Mutating a nanobody against a Bosea DUF6894 protein

The target is the DUF6894 domain-containing protein from Bosea sp. Leaf344.

Target sequence: MTRYYFDTGDQAAAPDEDGLDLEDSEAALRAALAALPDMLRDRDVASVREELAITVRDEAGPLFLTTVKLLARDR

Starting nanobody, numbered sequentially rather than by an antibody scheme: QVQLVESGGGLVQPGGSLRLSCAASGFTHNSYLVNWYRQVPGQGLEWVTSISSGGSALYADSVKGRFTVSRDNPKSTVSLQMNSLKPEDTGVYYCMALFFSSPVRRHWGQGTQVTVSS

Folding the sequences together gives this model.
């Protein structure tokens, strides 16, 4: 068991201080990847172009940065 | 007001089965990770299993092959089927919903007792 931390959006404002105990880093990565589509679905249209990100950390520091970004042709 | 309520605990003999439920209310959507933890006597809180909103499940090595987690998003419930129970599975089982908001948010249930004893 290892404690993993999940920081969303502007990490400087409100990092995850509690964490989540999971079996290994693969479990932590899968948790973050499963959440990104749901976060995108919950965005309103005005903010949908903003990059969504989850940084996964352990006690030693960042392990993964997972992101979703909508790119659209300029008009 | 967000609430999680566990149910289905009880006393069972070794080798038996139980099905736990975690019922969620006050949530506006199902976009959250549901986690099962257990408090084993004489030990700290131990992660058991997690299930995503899309149904992807993860299991601790100690329960793989014996426990199965499933999720019914329309009913806002998560079930934990526990088979081949052992005395070491005895404990208070908690569900926890993890929302990937900014910052992340956690909601805990009050727990349900599982006792495996002859």
């Amino acid at each position: 068991m290892t404690r993993y931390y999940f920081d969303t959006g502007d990490q400087a404002a409100a990092p995850d201080e509690d964490g989540l105990d999971l079996e290994d880093s693969e479990a932590a990565l899968r948790a973050a990847l499963a959440a990104l589509p749901d976060m995108l679905r919950d965005r309103d249209v005005a903010s949908v172009r903003e990059e969504l990100a989850i940084t996964v950390r352990d006690e030693a520091g960042p392990l993964f940065l997972t992101t979703v970004k909508l790119l659209a042709r300029d008009r | 007001q967000v609430q999680l309520v566990e149910s289905g605990g009880g006393l069972v003999q070794p080798g038996g089965s139980l099905r736990l439920s975690c019922a969620a209310s006050g949530f506006t959507h199902n976009s959250y990770l549901v986690n099962w933890y257990r408090q084993v006597p004489g030990q700290g809180l131990e992660w058991v299993t997690s299930i995503s909103s899309g149904g992807s499940a993860l299991y601790a090595d100690s329960v793989k092959g014996r426990f199965t987690v499933s999720r019914d998003n329309p009913k806002s419930t998560v079930s934990l089927q526990m088979n081949s129970l052992k005395p070491e599975d005895t404990g208070v089982y908690y569900c926890m919903a993890l929302f990937f908001s900014s910052p992340v948010r956690r909601h805990w249930g009050q727990g349900t007792q599982v006792t495996v004893s002859s």

All structures and effects on binding described here are computed predictions, not laboratory measurements.

Q: The model cannot place the starting nanobody reliably on the target, so F99 in its CDR3 loop has no identifiable partner. What does F99Y do?

A: It gives a predicted loss. With the added hydroxyl the placement is still uncertain, so no contact can explain the result. The parent sequence, meaning the best design so far, is unchanged.

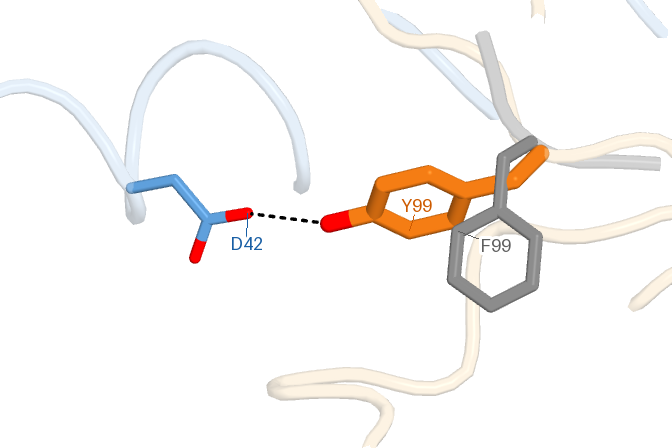
F99Y near target D42, with the old side chain gray, the new one orange and target residues blue. These views use one predicted model apiece and draw its polar contacts as dashes; the discussion ignores those that don't recur across predictions.

Q: Binder F100 and R106, also in CDR3, likewise have no dependable contacts. How does F100A/R106K fare?

A: This mutant is less likely to bind, by the model, and is dropped. It removes an aromatic ring and swaps one positive group for another, but its position remains unresolved and the two effects cannot be separated.

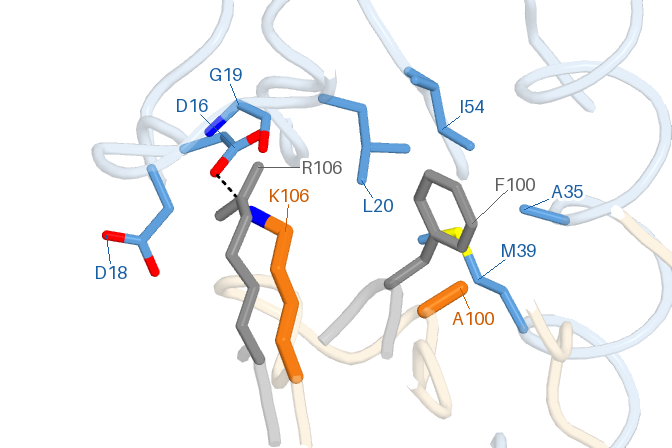
F100A/R106K with target D16, D18, G19, L20, A35, M39 and I54.

Q: S52T adds a methyl group in CDR2 and F100Y a hydroxyl in CDR3, both at positions without established partners. What follows from S52T/F100Y?

A: The pair is expected to reduce affinity and is not kept. Again no reliable complex emerges to suggest a reason.

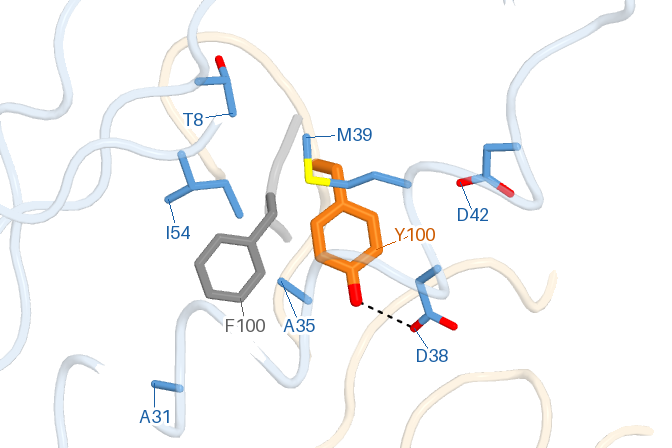
F100Y with target T8, A31, A35, D38, M39, D42 and I54.

Q: V104E puts a negative charge on CDR3, where the valine has no settled contact. What is the effect?

A: The result is a predicted loss, so the valine stays. An acidic target might repel a glutamate, but with the binder's position still in doubt this is only a guess.

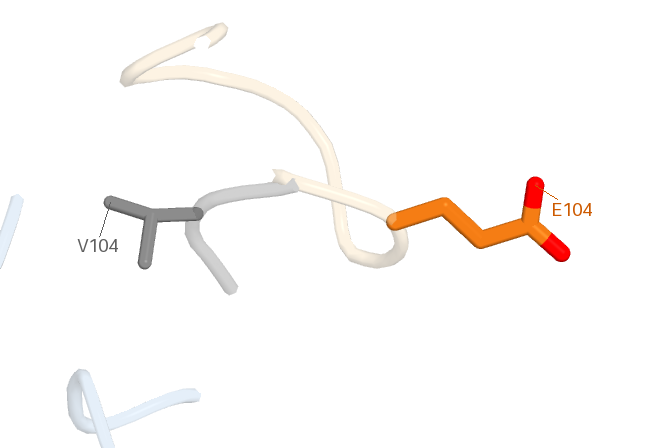
V104E, with the old binder laid onto the new pose and no target residue close enough to be drawn.

Q: Binder N35, at the end of CDR1, has no defined partner either. What happens with N35M?

A: The modelled interface improves greatly, and the nanobody now takes up a well-defined position. M35 rests against L20 and L22 on a target strand. A flexible, nonpolar methionine probably covers these leucines as a short, polar asparagine cannot. N35M enters the parent sequence.

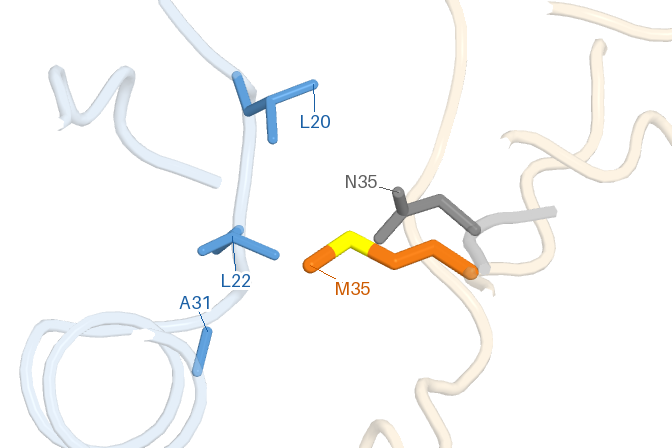
N35M with target L20, L22 and A31.

Q: In this complex, Y32 of CDR1 only grazes target D38. How does Y32N compare?

A: Predicted binding hardly changes, and Y32 is retained. N32 brushes target A35 and M39. Binder S52, G54 and L58 gain contacts along the target helix, while binder S31 loses contacts with target D38 and D42, and S102 loses its hydrogen bond to target T8. These shifts may roughly cancel.

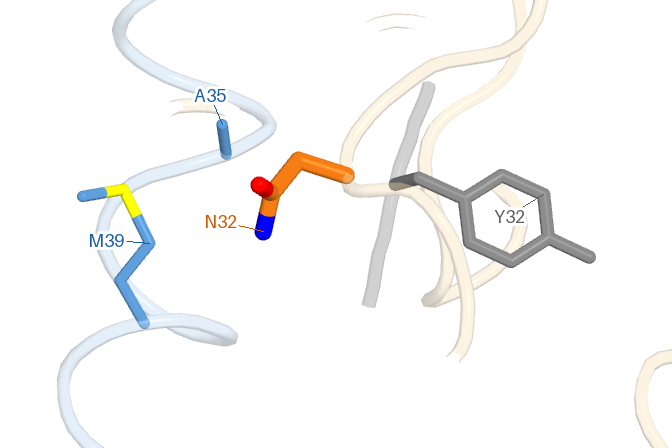
Y32N with target A35 and M39.

Q: Binder F100 sits among target F6, A35, M39 and I54, where strands meet the helix. What does F100L do?

A: It causes a large predicted loss and is discarded. The model can no longer place the binder reliably. Leucine is also hydrophobic, so the site probably needs the size and flat shape of the ring. The earlier losses with alanine and tyrosine fit a preference for phenylalanine, though both came with other mutations and without a defined complex.

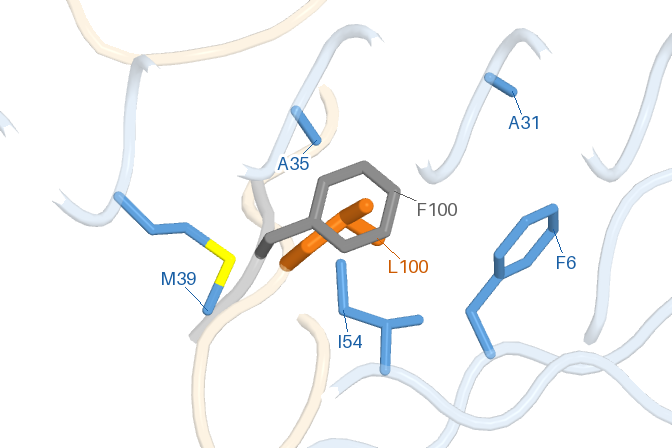
F100L with target F6, A31, A35, M39 and I54.

Q: S53 in CDR2 forms a hydrogen bond to D38 on the target helix. What comes of S53A?

A: The mutant is more likely to bind, by the model, and becomes the parent sequence. A53 lies against D38 and hydrogen-bonds to it through the backbone, although the bond from binder S102 to target T8 disappears. The serine hydroxyl seems dispensable because the main chain can serve the aspartate instead.

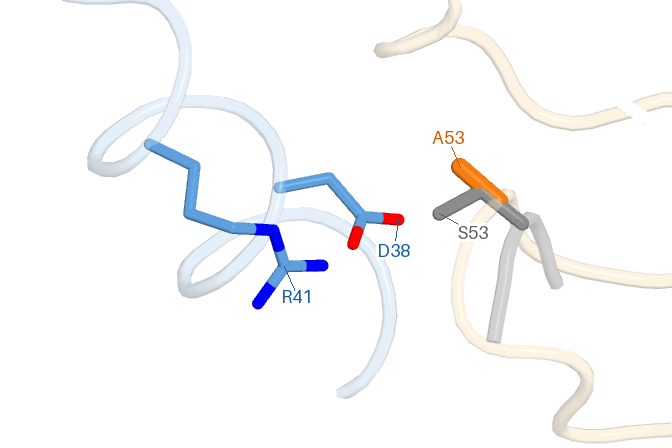
S53A with target D38 and R41.

Q: H29 in CDR1 touches target D42. Binder R106 forms a salt bridge with target D16, hydrogen-bonds to the backbone of G19, and lies against G19 and L20. How does H29N/R106L perform?

A: The modelled interface deteriorates sharply, leaving no dependable arrangement, and the mutant is set aside. Leucine can make neither of the arginine's polar interactions, which is a plausible cause, but H29N may contribute too.

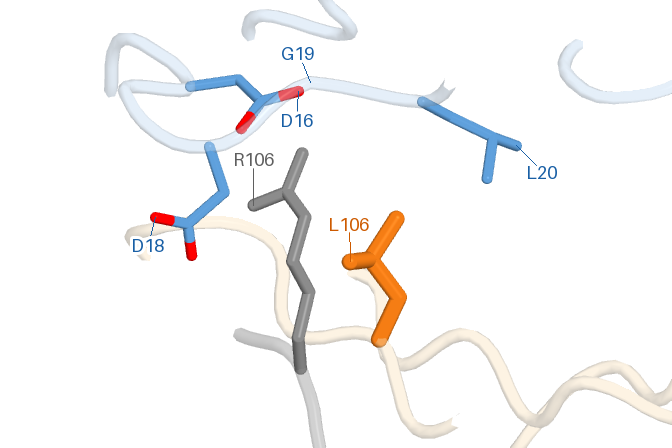
R106L with target D16, D18, G19 and L20.

Q: Binder A53 touches target D38 and bonds to it through the backbone. What is the effect of A53Y?

A: There is no clear predicted gain or loss, so alanine stays. Y53 keeps both interactions, while binder G54 adds a backbone hydrogen bond to D38 and L58 reaches target A31. The ring finds no new partner, suggesting that the backbone matters more here than side-chain size.

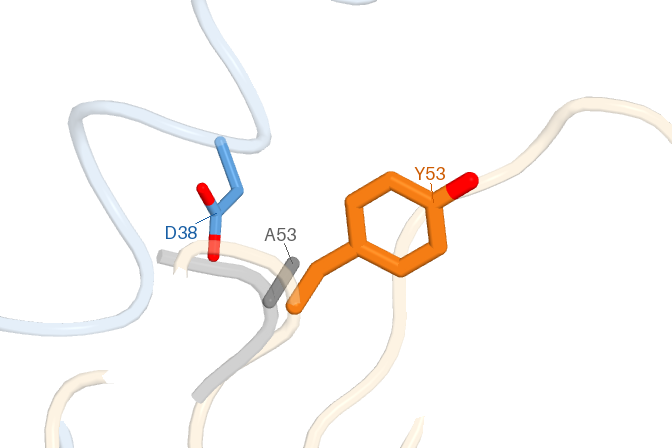
A53Y with target D38.

Q: Binder H29 rests on target D42, and S56 in CDR2 makes only faint contact with target A34. What does H29Q/S56V do?

A: Together the mutations are expected to enhance affinity, and both join the parent sequence. Q29 still touches D42, and V56 now sits firmly against A34. Binder S31 also meets target M39, G54 bonds to target D38 through its backbone, and L58 touches target A31. Valine's nonpolar branch plausibly suits the exposed helix alanine, but neither mutation is tested alone, so the credit belongs to the pair.

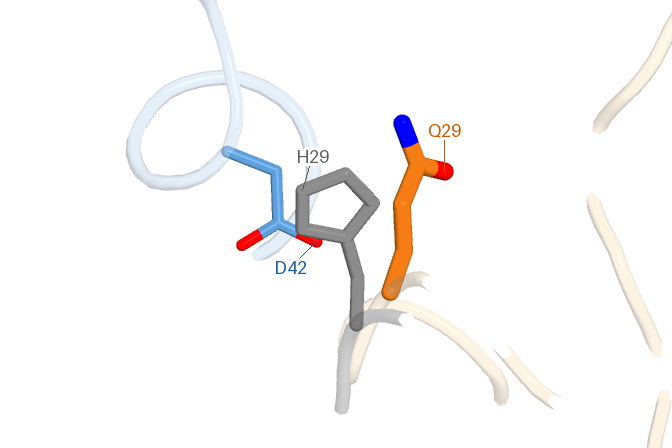
H29Q with target D42.

Q: Binder M35 covers target L20 and L22. What happens with M35N in the present parent sequence?

A: A large predicted loss results, and methionine is retained. N35 holds no consistent contact with the target. Binder Y37 picks up target L20, but L33 loses target A31 and A35, and S31 loses target M39. This mirrors N35M and suggests that covering the leucines also seats CDR1 against the helix.

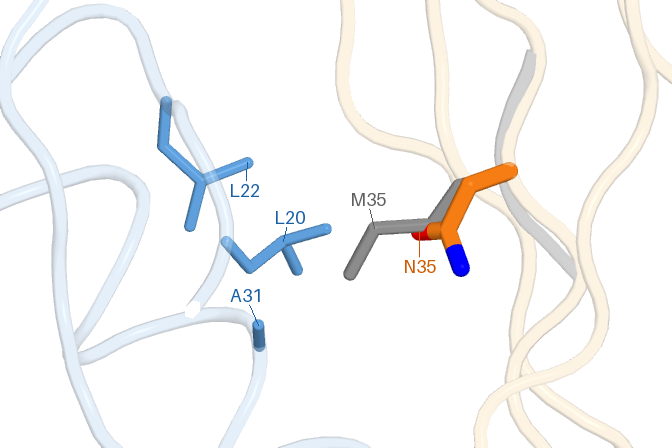
M35N with target L20, L22 and A31.

Q: Binder A53 engages target D38, while P103 in CDR3 leans on A14 in a target loop. How does A53H/P103W fare?

A: By the model, it is far less likely to bind, and it is dropped. Its placement becomes uncertain. Since position 53 tolerates tyrosine, bulk there is an unlikely explanation. Replacing the rigid proline with a large tryptophan may distort CDR3, though a histidine-specific effect cannot be excluded.

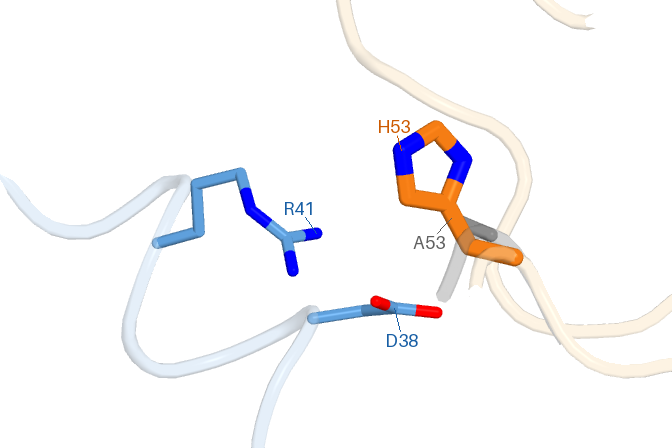
A53H with target D38 and R41.

Q: L58 in CDR2 lies against R30 and A31 of the target helix. What does L58I change?

A: Expected affinity is much the same, and leucine stays. I58 touches the same residues, so this patch appears to accept either branching pattern in a nonpolar side chain of this size.

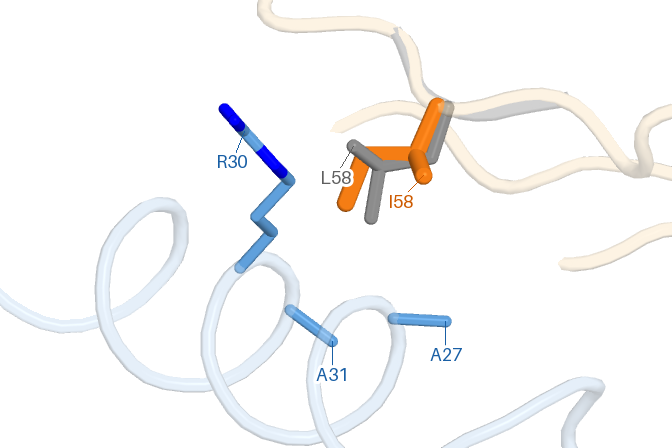
L58I with target A27, R30 and A31.

Q: M96 in CDR3 touches target L20, and binder R106 engages target D16, G19 and L20. What follows from M96Y/R106I?

A: The modelled interface deteriorates severely, with no trustworthy placement left, so neither mutation is kept. Tyrosine may crowd L20, and isoleucine cannot pair with D16. This mutant alone cannot apportion the loss.

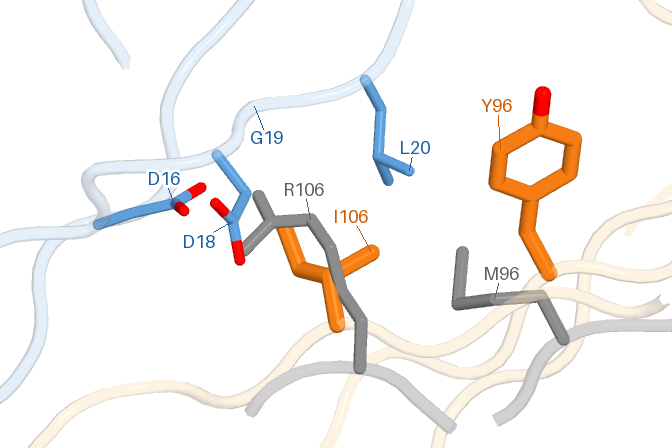
M96Y/R106I with target D16, D18, G19 and L20.

Q: Binder S52 sits against target A34. What is the result of S52R?

A: It is expected to reduce affinity greatly and is rejected. The model loses its clear picture of the complex. Although the target is acidic, a long, charged arginine probably cannot fit where CDR2 approaches the helix so closely.

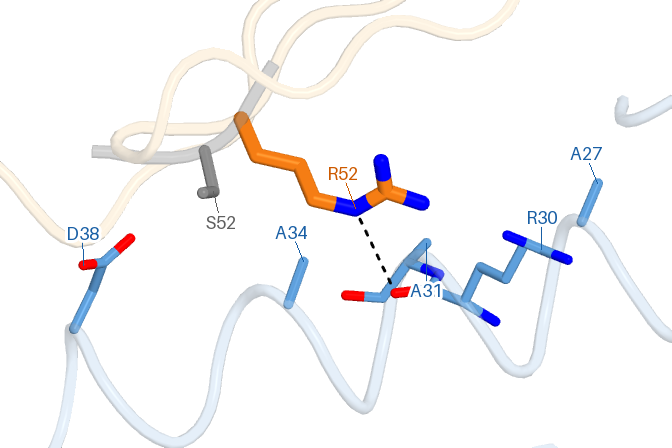
S52R with target A27, R30, A31, A34 and D38.

Q: Binder R106 has its salt bridge to target D16, its hydrogen bond to the G19 backbone, and contacts with G19 and L20. What does R106I do by itself?

A: The predicted loss is large, and arginine stays. I106 touches only L20, so nonpolar contact apparently cannot replace the polar grip on the target loop. Removing the arginine could therefore account for much of the loss in H29N/R106L and M96Y/R106I, without showing that the accompanying mutations are harmless. Lysine appears only in an early double mutant with a predicted loss, so whether charge alone suffices remains open.

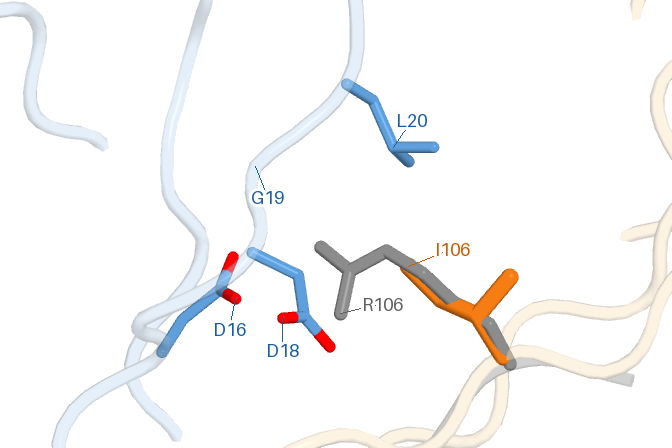
R106I with target D16, D18, G19 and L20.

Q: L33 in CDR1 rests on target A31 and A35. How does L33H compare?

A: The modelled interface is about as good as before, and the parent sequence stands. H33 keeps both contacts, adds target A34 and hydrogen-bonds to the A31 backbone, while binder Y37 reaches target D21. However, binder S31 loses its contact with target M39, along with its packing and backbone hydrogen bond at D42. The gains and losses probably offset each other.

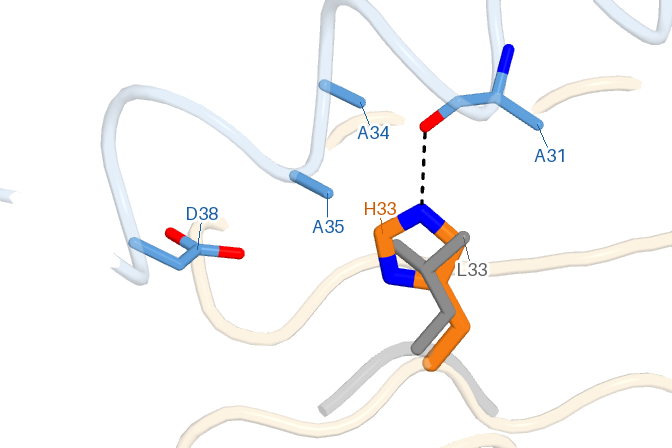
L33H with target A31, A34, A35 and D38.

The best design overall carries H29Q/N35M/S53A/S56V. It has a confidently modelled interface and is far more likely to bind, by the model, than the starting nanobody.

Final sequence: QVQLVESGGGLVQPGGSLRLSCAASGFTQNSYLVMWYRQVPGQGLEWVTSISAGGVALYADSVKGRFTVSRDNPKSTVSLQMNSLKPEDTGVYYCMALFFSSPVRRHWGQGTQVTVSS

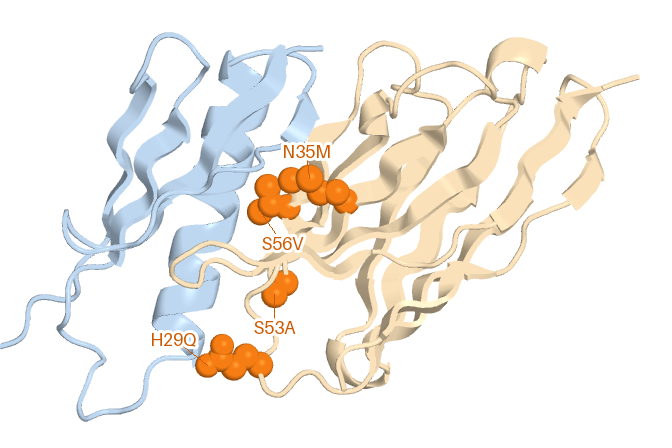
The whole final complex, with the target pale blue, the binder pale orange and the side chains that differ from the start as orange spheres.

For this target, the predictions favor three anchors. The first is methionine at binder position 35 over target L20 and L22, with binder M96 and L98 also touching L20. The second is phenylalanine at 100 among target F6, T8, A35, M39 and I54. The third is arginine at 106, pairing with target D16 and the G19 backbone. Binder framework residues Y37, W47 and D61 extend the interface over target D21 to E23, although these positions are not varied.

Along the target helix, the predictions favor a small residue at binder position 52 and CDR2 backbone hydrogen bonds to target D38, with alanine or tyrosine at 53. Glutamine at 29 and valine at 56 are favored as a pair, and binder S31 bonds to target D42. Position 33 accepts leucine or histidine, 58 leucine or isoleucine, and 32 tyrosine or asparagine. The model argues against asparagine at 35, leucine at 100, aliphatic replacements at 106 and arginine at 52, and less conclusively against tyrosine at 99, glutamate at 104 and A53H/P103W.